# Side-chain replacements in a minibinder against a DUF4237 protein

A lysine on a target loop was the site's most distinctive residue, offering its positive charge to glutamates on the binder's strands. It belonged to a DUF4237 domain-containing protein from Eubacteriales, which presented a surface made mostly of loops to an 87-residue minibinder.

Target sequence: MFKEGKSFDEVKKVVEGGLSESGLDSGLTQSQIEKIVNTPKGSRPDPSSYLSQEYIEAHLAQFNDGVSVIQTEWAYKRYSEINGFVGVPDDNSLFVMPKNYCDDVIERANGNISIIEKELGFPEGYFSDGGGLIRIDAPNTPELNIRIPSGNETGANIHWIPGGKTSGGVPEAITNTIPLKDTTITRIDVD

Starting binder sequence: MKELETRYRVEVSPGDTHLMPAIVLYLDEEELVELLEEYGLEIDPDLDIETVLEENGVMSTNDGIGSYQLVLGLHVIEVTKIQVPKR

Computed backbone of the complex, before any changes:
Amino acid sequence: MFKEGKSFDEVKKVVEGGLSESGLDSGLTQSQIEKIVNTPKGSRPDPSSYLSQEYIEAHLAQFNDGVSVIQTEWAYKRYSEINGFVGVPDDNSLFVMPKNYCDDVIERANGNISIIEKELGFPEGYFSDGGGLIRIDAPNTPELNIRIPSGNETGANIHWIPGGKTSGGVPEAITNTIPLKDTTITRIDVD
Amino acid sequence: MKELETRYRVEVSPGDTHLMPAIVLYLDEEELVELLEEYGLEIDPDLDIETVLEENGVMSTNDGIGSYQLVLGLHVIEVTKIQVPKR
């Protein structure tokens, strides 16, 4: 008997979601997911204890051509630009998506910010007051130390689930913080 | 033994974890009140901050370190009370 921490539709989206899905299956059951998410943040097990090495390698290979994050221009200027890096130094972490995935979402959105919000799991209207939207891209170098999120990282909130995909099916990973000198920053054209 | 003072470690995140870089701030009480008001919380100035957090958030425990998680508009805000040495 399992308790539903996420809706069946949300779990199904993670399994079936995403453009060009490779058929990657973490092998996690709903019961395993619930057990991990109900473990207090800070105490969650290392992903290698419940994911096969084969899955981890295949999942992280999606990031071989680069990593991306999205940020409002307001937040960029207030935090990332002033700091000179993106990410959280406390635990040396940054949640990222594959650059190719980001490219595809932005192309399909074609200026419609609501599509970006929906595809990437932002609440509706989240970007309405940002004054502009940017993407921050970086090549996947060894210095990034790319890895599967454990759920213990800064920024992992009540919506995090194990397996390396968001509830909406977006592939994600953790990198070390990235100096801005190693990034490419591009304004996203939105209507 | 050094005197300690209270600070609040505040994480601000959007709905999904892979989206914006998480933001971490280390605030005193006045700064925390300003932040919460900026995110839309109306605060009775006669209440202490822990009462405000208890009334508006859900307490969580992380290896014996308690925090409060608040949903304010479109953000999840996690506040952890910490003690740091005075200089």

All structures and binding outcomes here were predicted by computer, and none was measured.

In the starting model, that lysine, K41, formed salt bridges with binder E11 and E78, while binder R9 paired with target D90. The binder's first strand ran past target T154, G155 and N157 into a loop that lay against target I70, Q71, F95 and F122. Each mutant was made from the working design, the best sequence up to that point, and compared with it.

## 1. G15Y

G15Y was predicted to leave binding about the same. The glycine, in the loop after the binder's first strand, had only grazed target P123, N157 and H159. Tyrosine rested against P123 and H159, and its backbone hydrogen-bonded to H159. The added contact may have been offset by the loss of glycine's backbone freedom. The working design was unchanged.

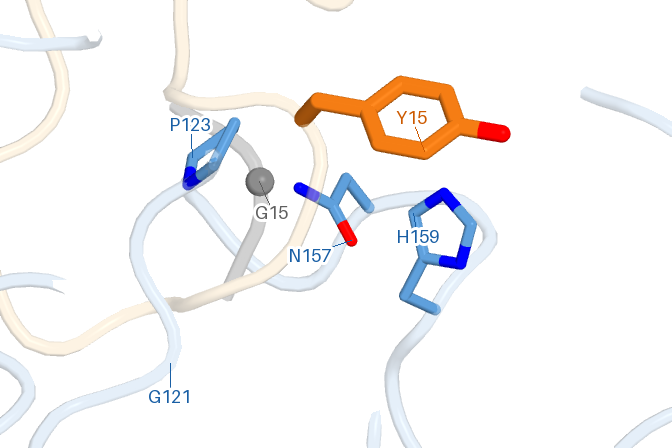
Binder G15Y is shown with the old residue in gray, the new one in orange, and target G121, P123, N157 and H159 in blue. Each close-up shows one of several predicted models, with close polar atoms joined by dashes; the discussion ignores those that don't recur across predictions.

## 2. E38L

The E38L mutant was predicted to bind about as tightly as the working design. Position 38 lay in the binder's first helix, where neither glutamate nor leucine made lasting contact with the target. That probably explained why exchanging a charge for a hydrophobic group mattered so little, and E38 stayed.

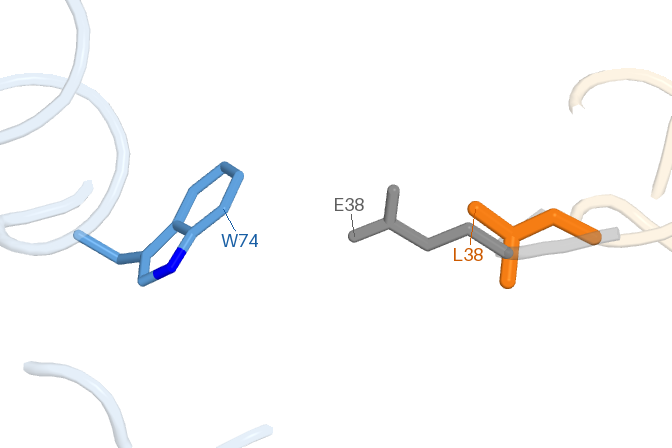
Binder E38L is shown with target W74.

## 3. H18R

H18R was predicted to boost binding. Histidine in this binder loop position had leaned on target F95. Arginine kept that contact, extended along target G155 and W160, and formed a salt bridge with target E172. Nearby, binder D16 gained a hydrogen bond to target S167.

Arginine seemed to suit the spot because its long side chain could lie against aromatic rings while carrying a positive charge to an acid beyond histidine's reach. This mutant became the working design.

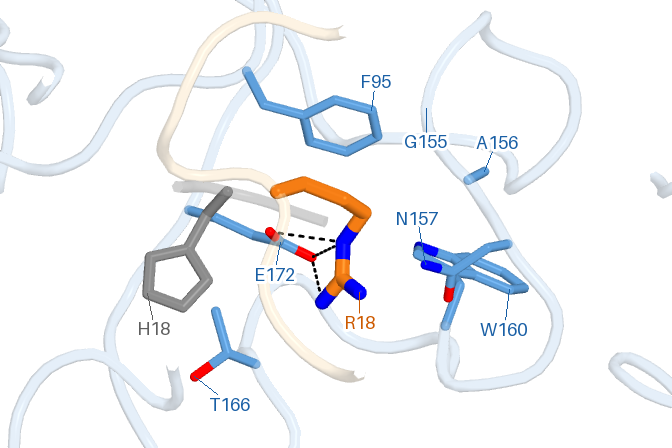
Binder H18R is shown among target residues including F95, G155, W160 and E172.

## 4. R9E

R9E was predicted to diminish binding sharply. From the binder's first strand, arginine had made a salt bridge with target D90 and a hydrogen bond to target T154. The mutant could not be placed reliably on the target, so its contacts were unknown. A plausible reading was that glutamate turned attraction to D90 into repulsion. R9 was retained.

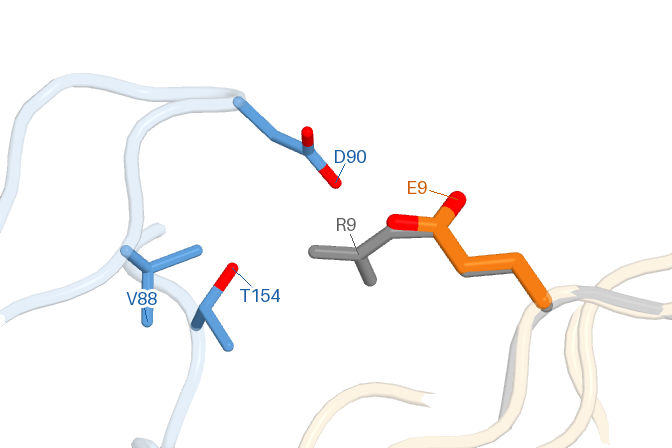
Binder R9E is laid onto the earlier design's pose, beside target V88, D90 and T154.

## 5. S13T

With S13T, the binder was predicted to bind more tightly. Serine in the first strand had hydrogen-bonded to target N157, and threonine preserved that bond while also fitting against target G155. Binder N62 shifted its packing from target K41 to P40, binder P14 lost its backbone bond to N157, and binder M20 lost contact with target F127.

Threonine keeps serine's hydroxyl, adds a methyl group and favors strand geometry, which together may have outweighed those losses. The replacement was carried forward.

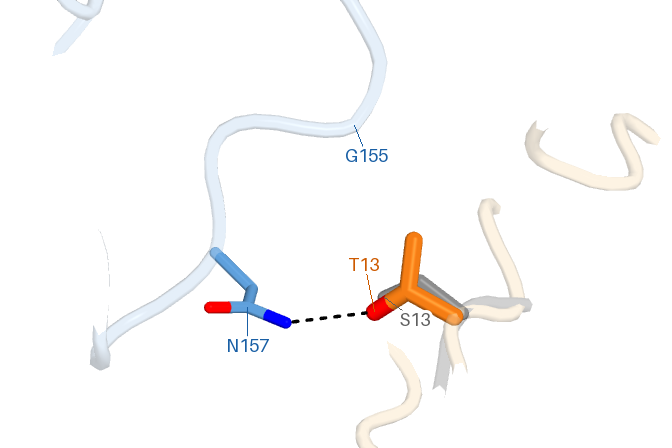
Binder S13T is shown beside target G155 and N157.

## 6. E11L

The E11L mutant was predicted to bind far more weakly. This first-strand glutamate had paired with target K41, rested on target T154 and hydrogen-bonded to the backbone of target G155. Leucine merely brushed T154.

The salt bridge from binder R9 to target D90 also disappeared, as did packing by binder T13 on G155 and binder M20 on target I70. New contacts from binder R18 to target N157 and binder Y26 to D90 did not compensate. The carboxylate, whose polar interactions leucine cannot make, probably helped seat the whole strand. E11 was kept.

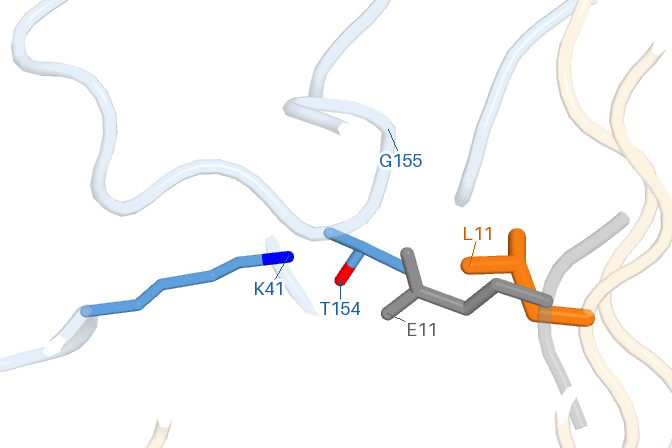
Binder E11L is shown with target K41, T154 and G155.

## 7. L25M

L25M made no appreciable difference to predicted binding. Leucine in the binder's second strand had only skimmed target Y79, and the more flexible methionine found no steady partner. There was apparently little to lose at this fringe of the interface, and the replacement was set aside.

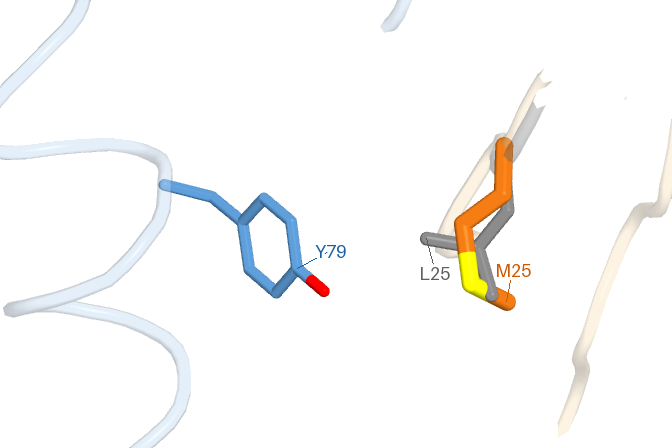
Binder L25M is shown near target Y79.

## 8. E11D

E11D was predicted to diminish binding. Aspartate retained the negative charge but lost the salt bridge to target K41 and the hydrogen bond to the backbone of target G155, and it scarcely reached target T154. Binder N62 also lost its contacts with target P40, K41 and S43.

Aspartate is a methylene shorter than glutamate, so this result and E11L together suggested that the position needed reach as well as charge. The working design kept glutamate.

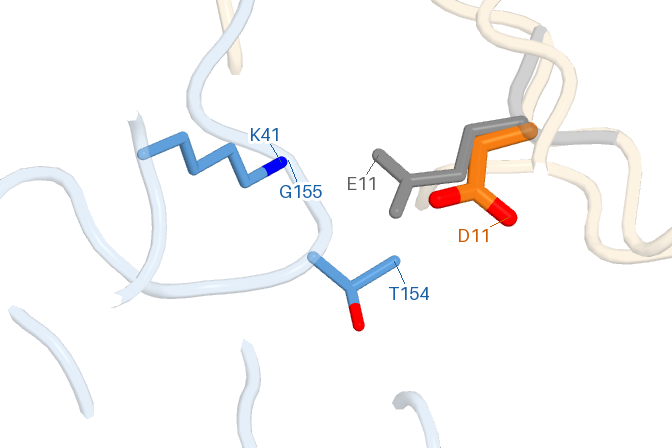
Binder E11D is shown alongside target K41, T154 and G155.

## 9. P14V

Predicted binding held roughly level with P14V. Proline at the end of the binder's first strand had sat against target F122 and Y126, whereas valine sat against target P123 and Y126. One compact nonpolar side chain seemed to serve this patch as well as the other, and P14 remained.

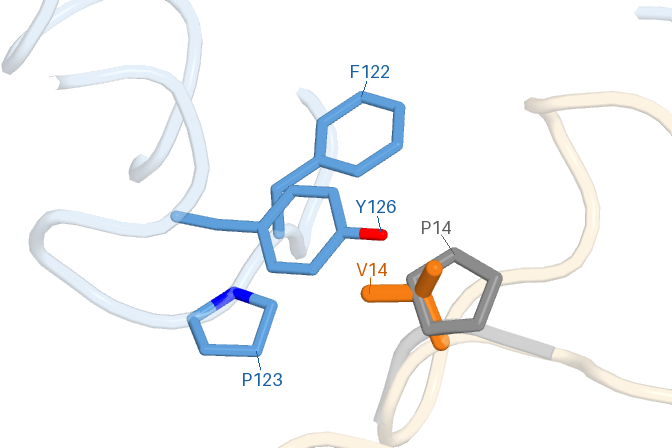
Binder P14V is shown with target F122, P123 and Y126.

## 10. T61V

The T61V mutant was predicted to bind much as before. Threonine and valine have similar shapes, and from the binder's third strand each made only glancing contact with target P40. The hydroxyl appeared to contribute little to the interface. The replacement was not adopted.

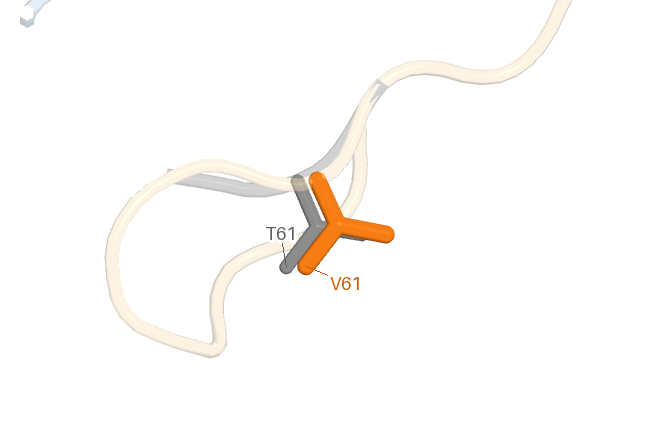
Binder T61V is shown with no target residue close enough to be drawn.

## 11. D16G

D16G was predicted to boost binding. Aspartate in the binder loop had lain against target H159 and hydrogen-bonded to target S167. Glycine gave up those contacts and bonded to H159 through its backbone. Binder P14 regained its backbone bond to target N157 as binder G15 lost its own, and binder N62 lost its bond to the backbone of target K41.

Glycine permits backbone angles that are costly for other residues, so it may have let the loop settle with less strain. G16 entered the working design.

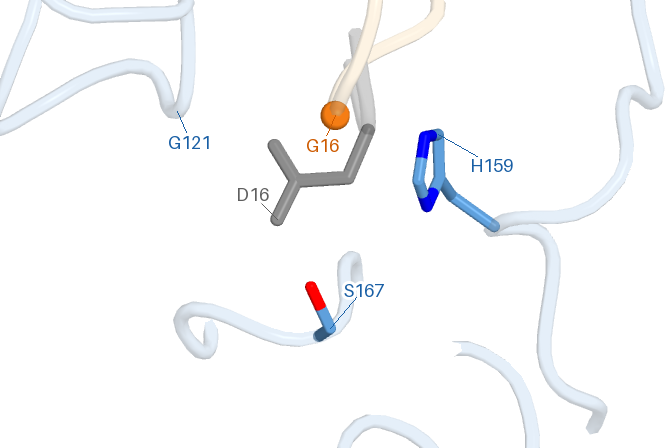
Binder D16G is shown with target G121, H159 and S167.

## 12. M20A

M20A was predicted to have little effect on binding. Methionine in the binder loop had contacted target I70, Q71 and F122, of which alanine reached only F122. Binder L74 gained contact with target G125, while binder H75 lost its hydrogen bond to target Y126. The contacts did not explain why so much side chain could be spared. M20 stayed in place.

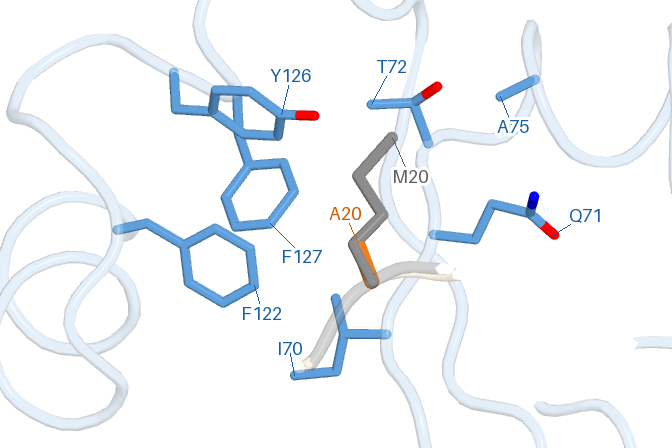
Binder M20A is shown among target residues including I70, Q71, F122 and Y126.

## 13. A22G

With A22G, the binder was predicted to bind much more weakly. Alanine, just before the binder's second strand, had lightly touched target V88, T154 and G155 in the working design, and glycine made no persistent contact.

So small a contact loss did not account for the size of the drop. The methyl group may have restrained the backbone where the loop joined the strand. A22 was retained.

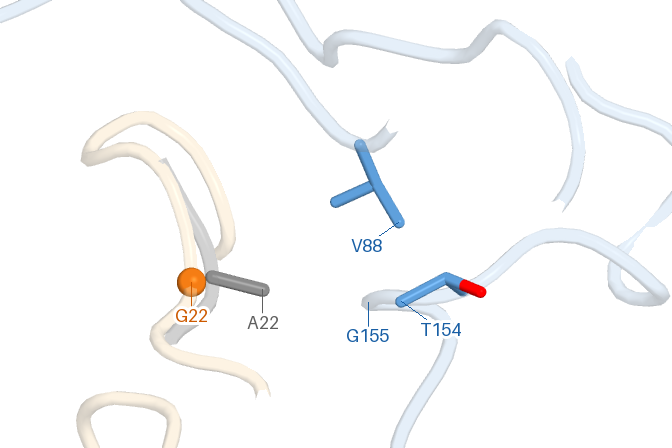
Binder A22G is shown near target V88, T154 and G155.

## 14. G15N

The G15N mutant was predicted to bind more tightly. Glycine had made only faint contact with target G121, F122, P123 and H159, whereas asparagine hydrogen-bonded to H159. Along the binder loop, G16 gained a backbone bond to target N157, T17 bonded backbone to backbone with target G121, and R18 gained contact with target A156. Binder H75 lost its hydrogen bond to target Y126.

The small amide may have tethered the loop in a shape that brought its backbone groups to their partners. This mutant became the working design.

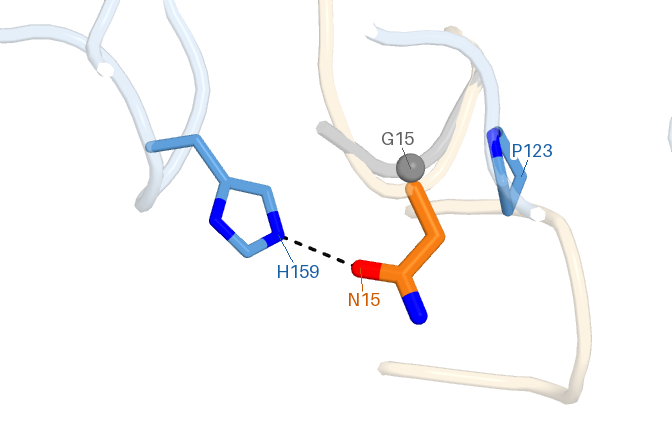
Binder G15N is shown beside target P123 and H159.

## 15. N15L

N15L was predicted to diminish binding. Leucine still lay against target H159 but lacked asparagine's hydrogen bond. The contacts that binder G16, T17 and R18 had gained with asparagine all vanished, although binder L19 now met target T166 and binder H75 again bonded to target Y126.

Since the two side chains are similar in size, the result pointed to the amide's polarity. It also fitted the neutral outcome of G15Y, where added bulk had brought no benefit in an earlier background. N15 was kept.

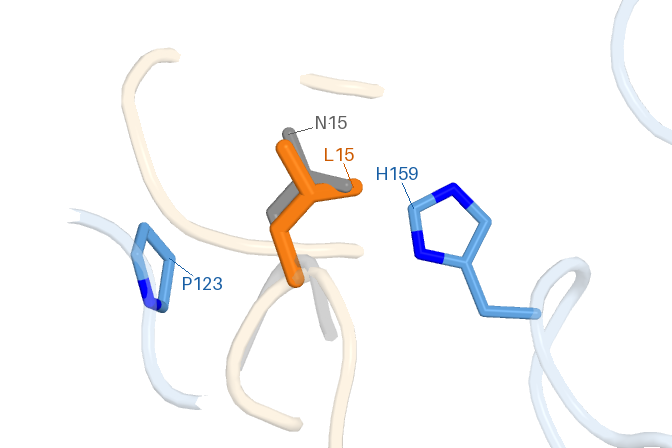
Binder N15L is shown with target P123 and H159.

## 16. G16H

The G16H mutant was predicted to bind more weakly. Histidine rested on target H159, but the backbone bond that glycine had made to target N157 was gone. Binder T17 lost its backbone bond with target G121, and binder R18 lost contact with target A156. As with N15L, binder L19 reached target T166 and binder H75 bonded to target Y126.

Both aspartate and histidine had contacted H159 from this position, and both ranked below glycine, suggesting that loop shape mattered more than side-chain contact. G16 stayed.

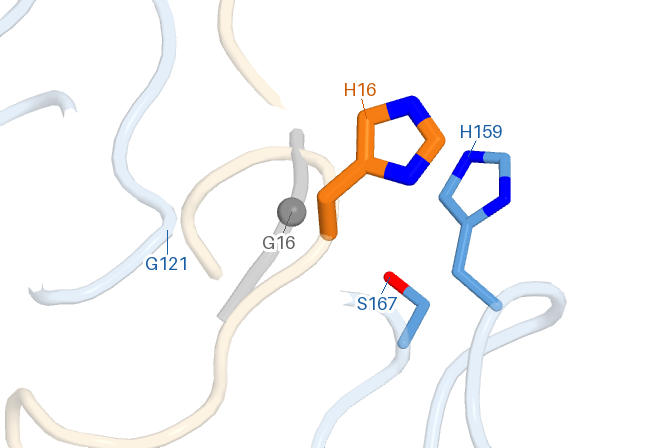
Binder G16H is shown alongside target G121, H159 and S167.

## The final design and what the target favored

The best design overall was mutant 14, which carried S13T/G15N/D16G/H18R. It was predicted to bind far more tightly than the start, and its interface was modelled with confidence.

Final binder sequence: MKELETRYRVEVTPNGTRLMPAIVLYLDEEELVELLEEYGLEIDPDLDIETVLEENGVMSTNDGIGSYQLVLGLHVIEVTKIQVPKR

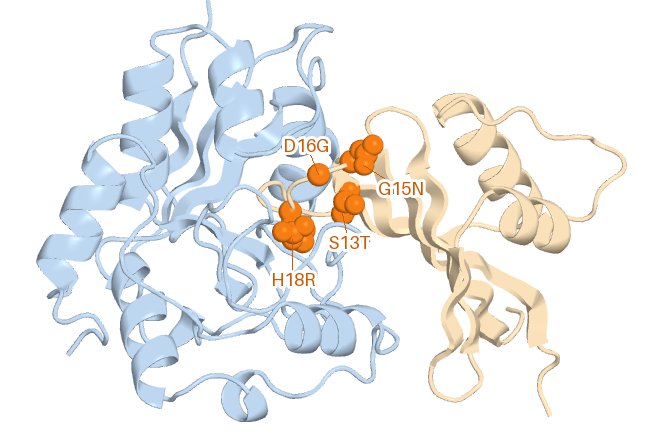
The whole final complex is shown with the target in pale blue, the binder in pale orange, and the side chains that differ from the start as orange spheres.

The predictions favored an interface carried by the binder's first strand and the loop after it. On the strand, they favored arginine at 9 facing target D90, glutamate at 11 reaching target K41 and G155, and threonine at 13 beside target G155 and N157. Proline or valine served at 14.

In the binder loop, they favored a small hydrogen-bonding amide at 15 for target H159, glycine at 16, alanine at 22, and a long cationic side chain at 18 spanning target F95, W160 and E172. Binder L19 and P21 covered largely hydrophobic target surface but were never varied. Binder position 20 tolerated alanine, and the replacements at 25, 38 and 61 made little difference.

The changes to avoid, by these predictions, were charge reversal at binder position 9, a shorter or nonpolar side chain at 11, leucine in place of the amide at 15, and aspartate or histidine at 16. Glycine had to be judged position by position, since it was favored at 16 and strongly disfavored at 22.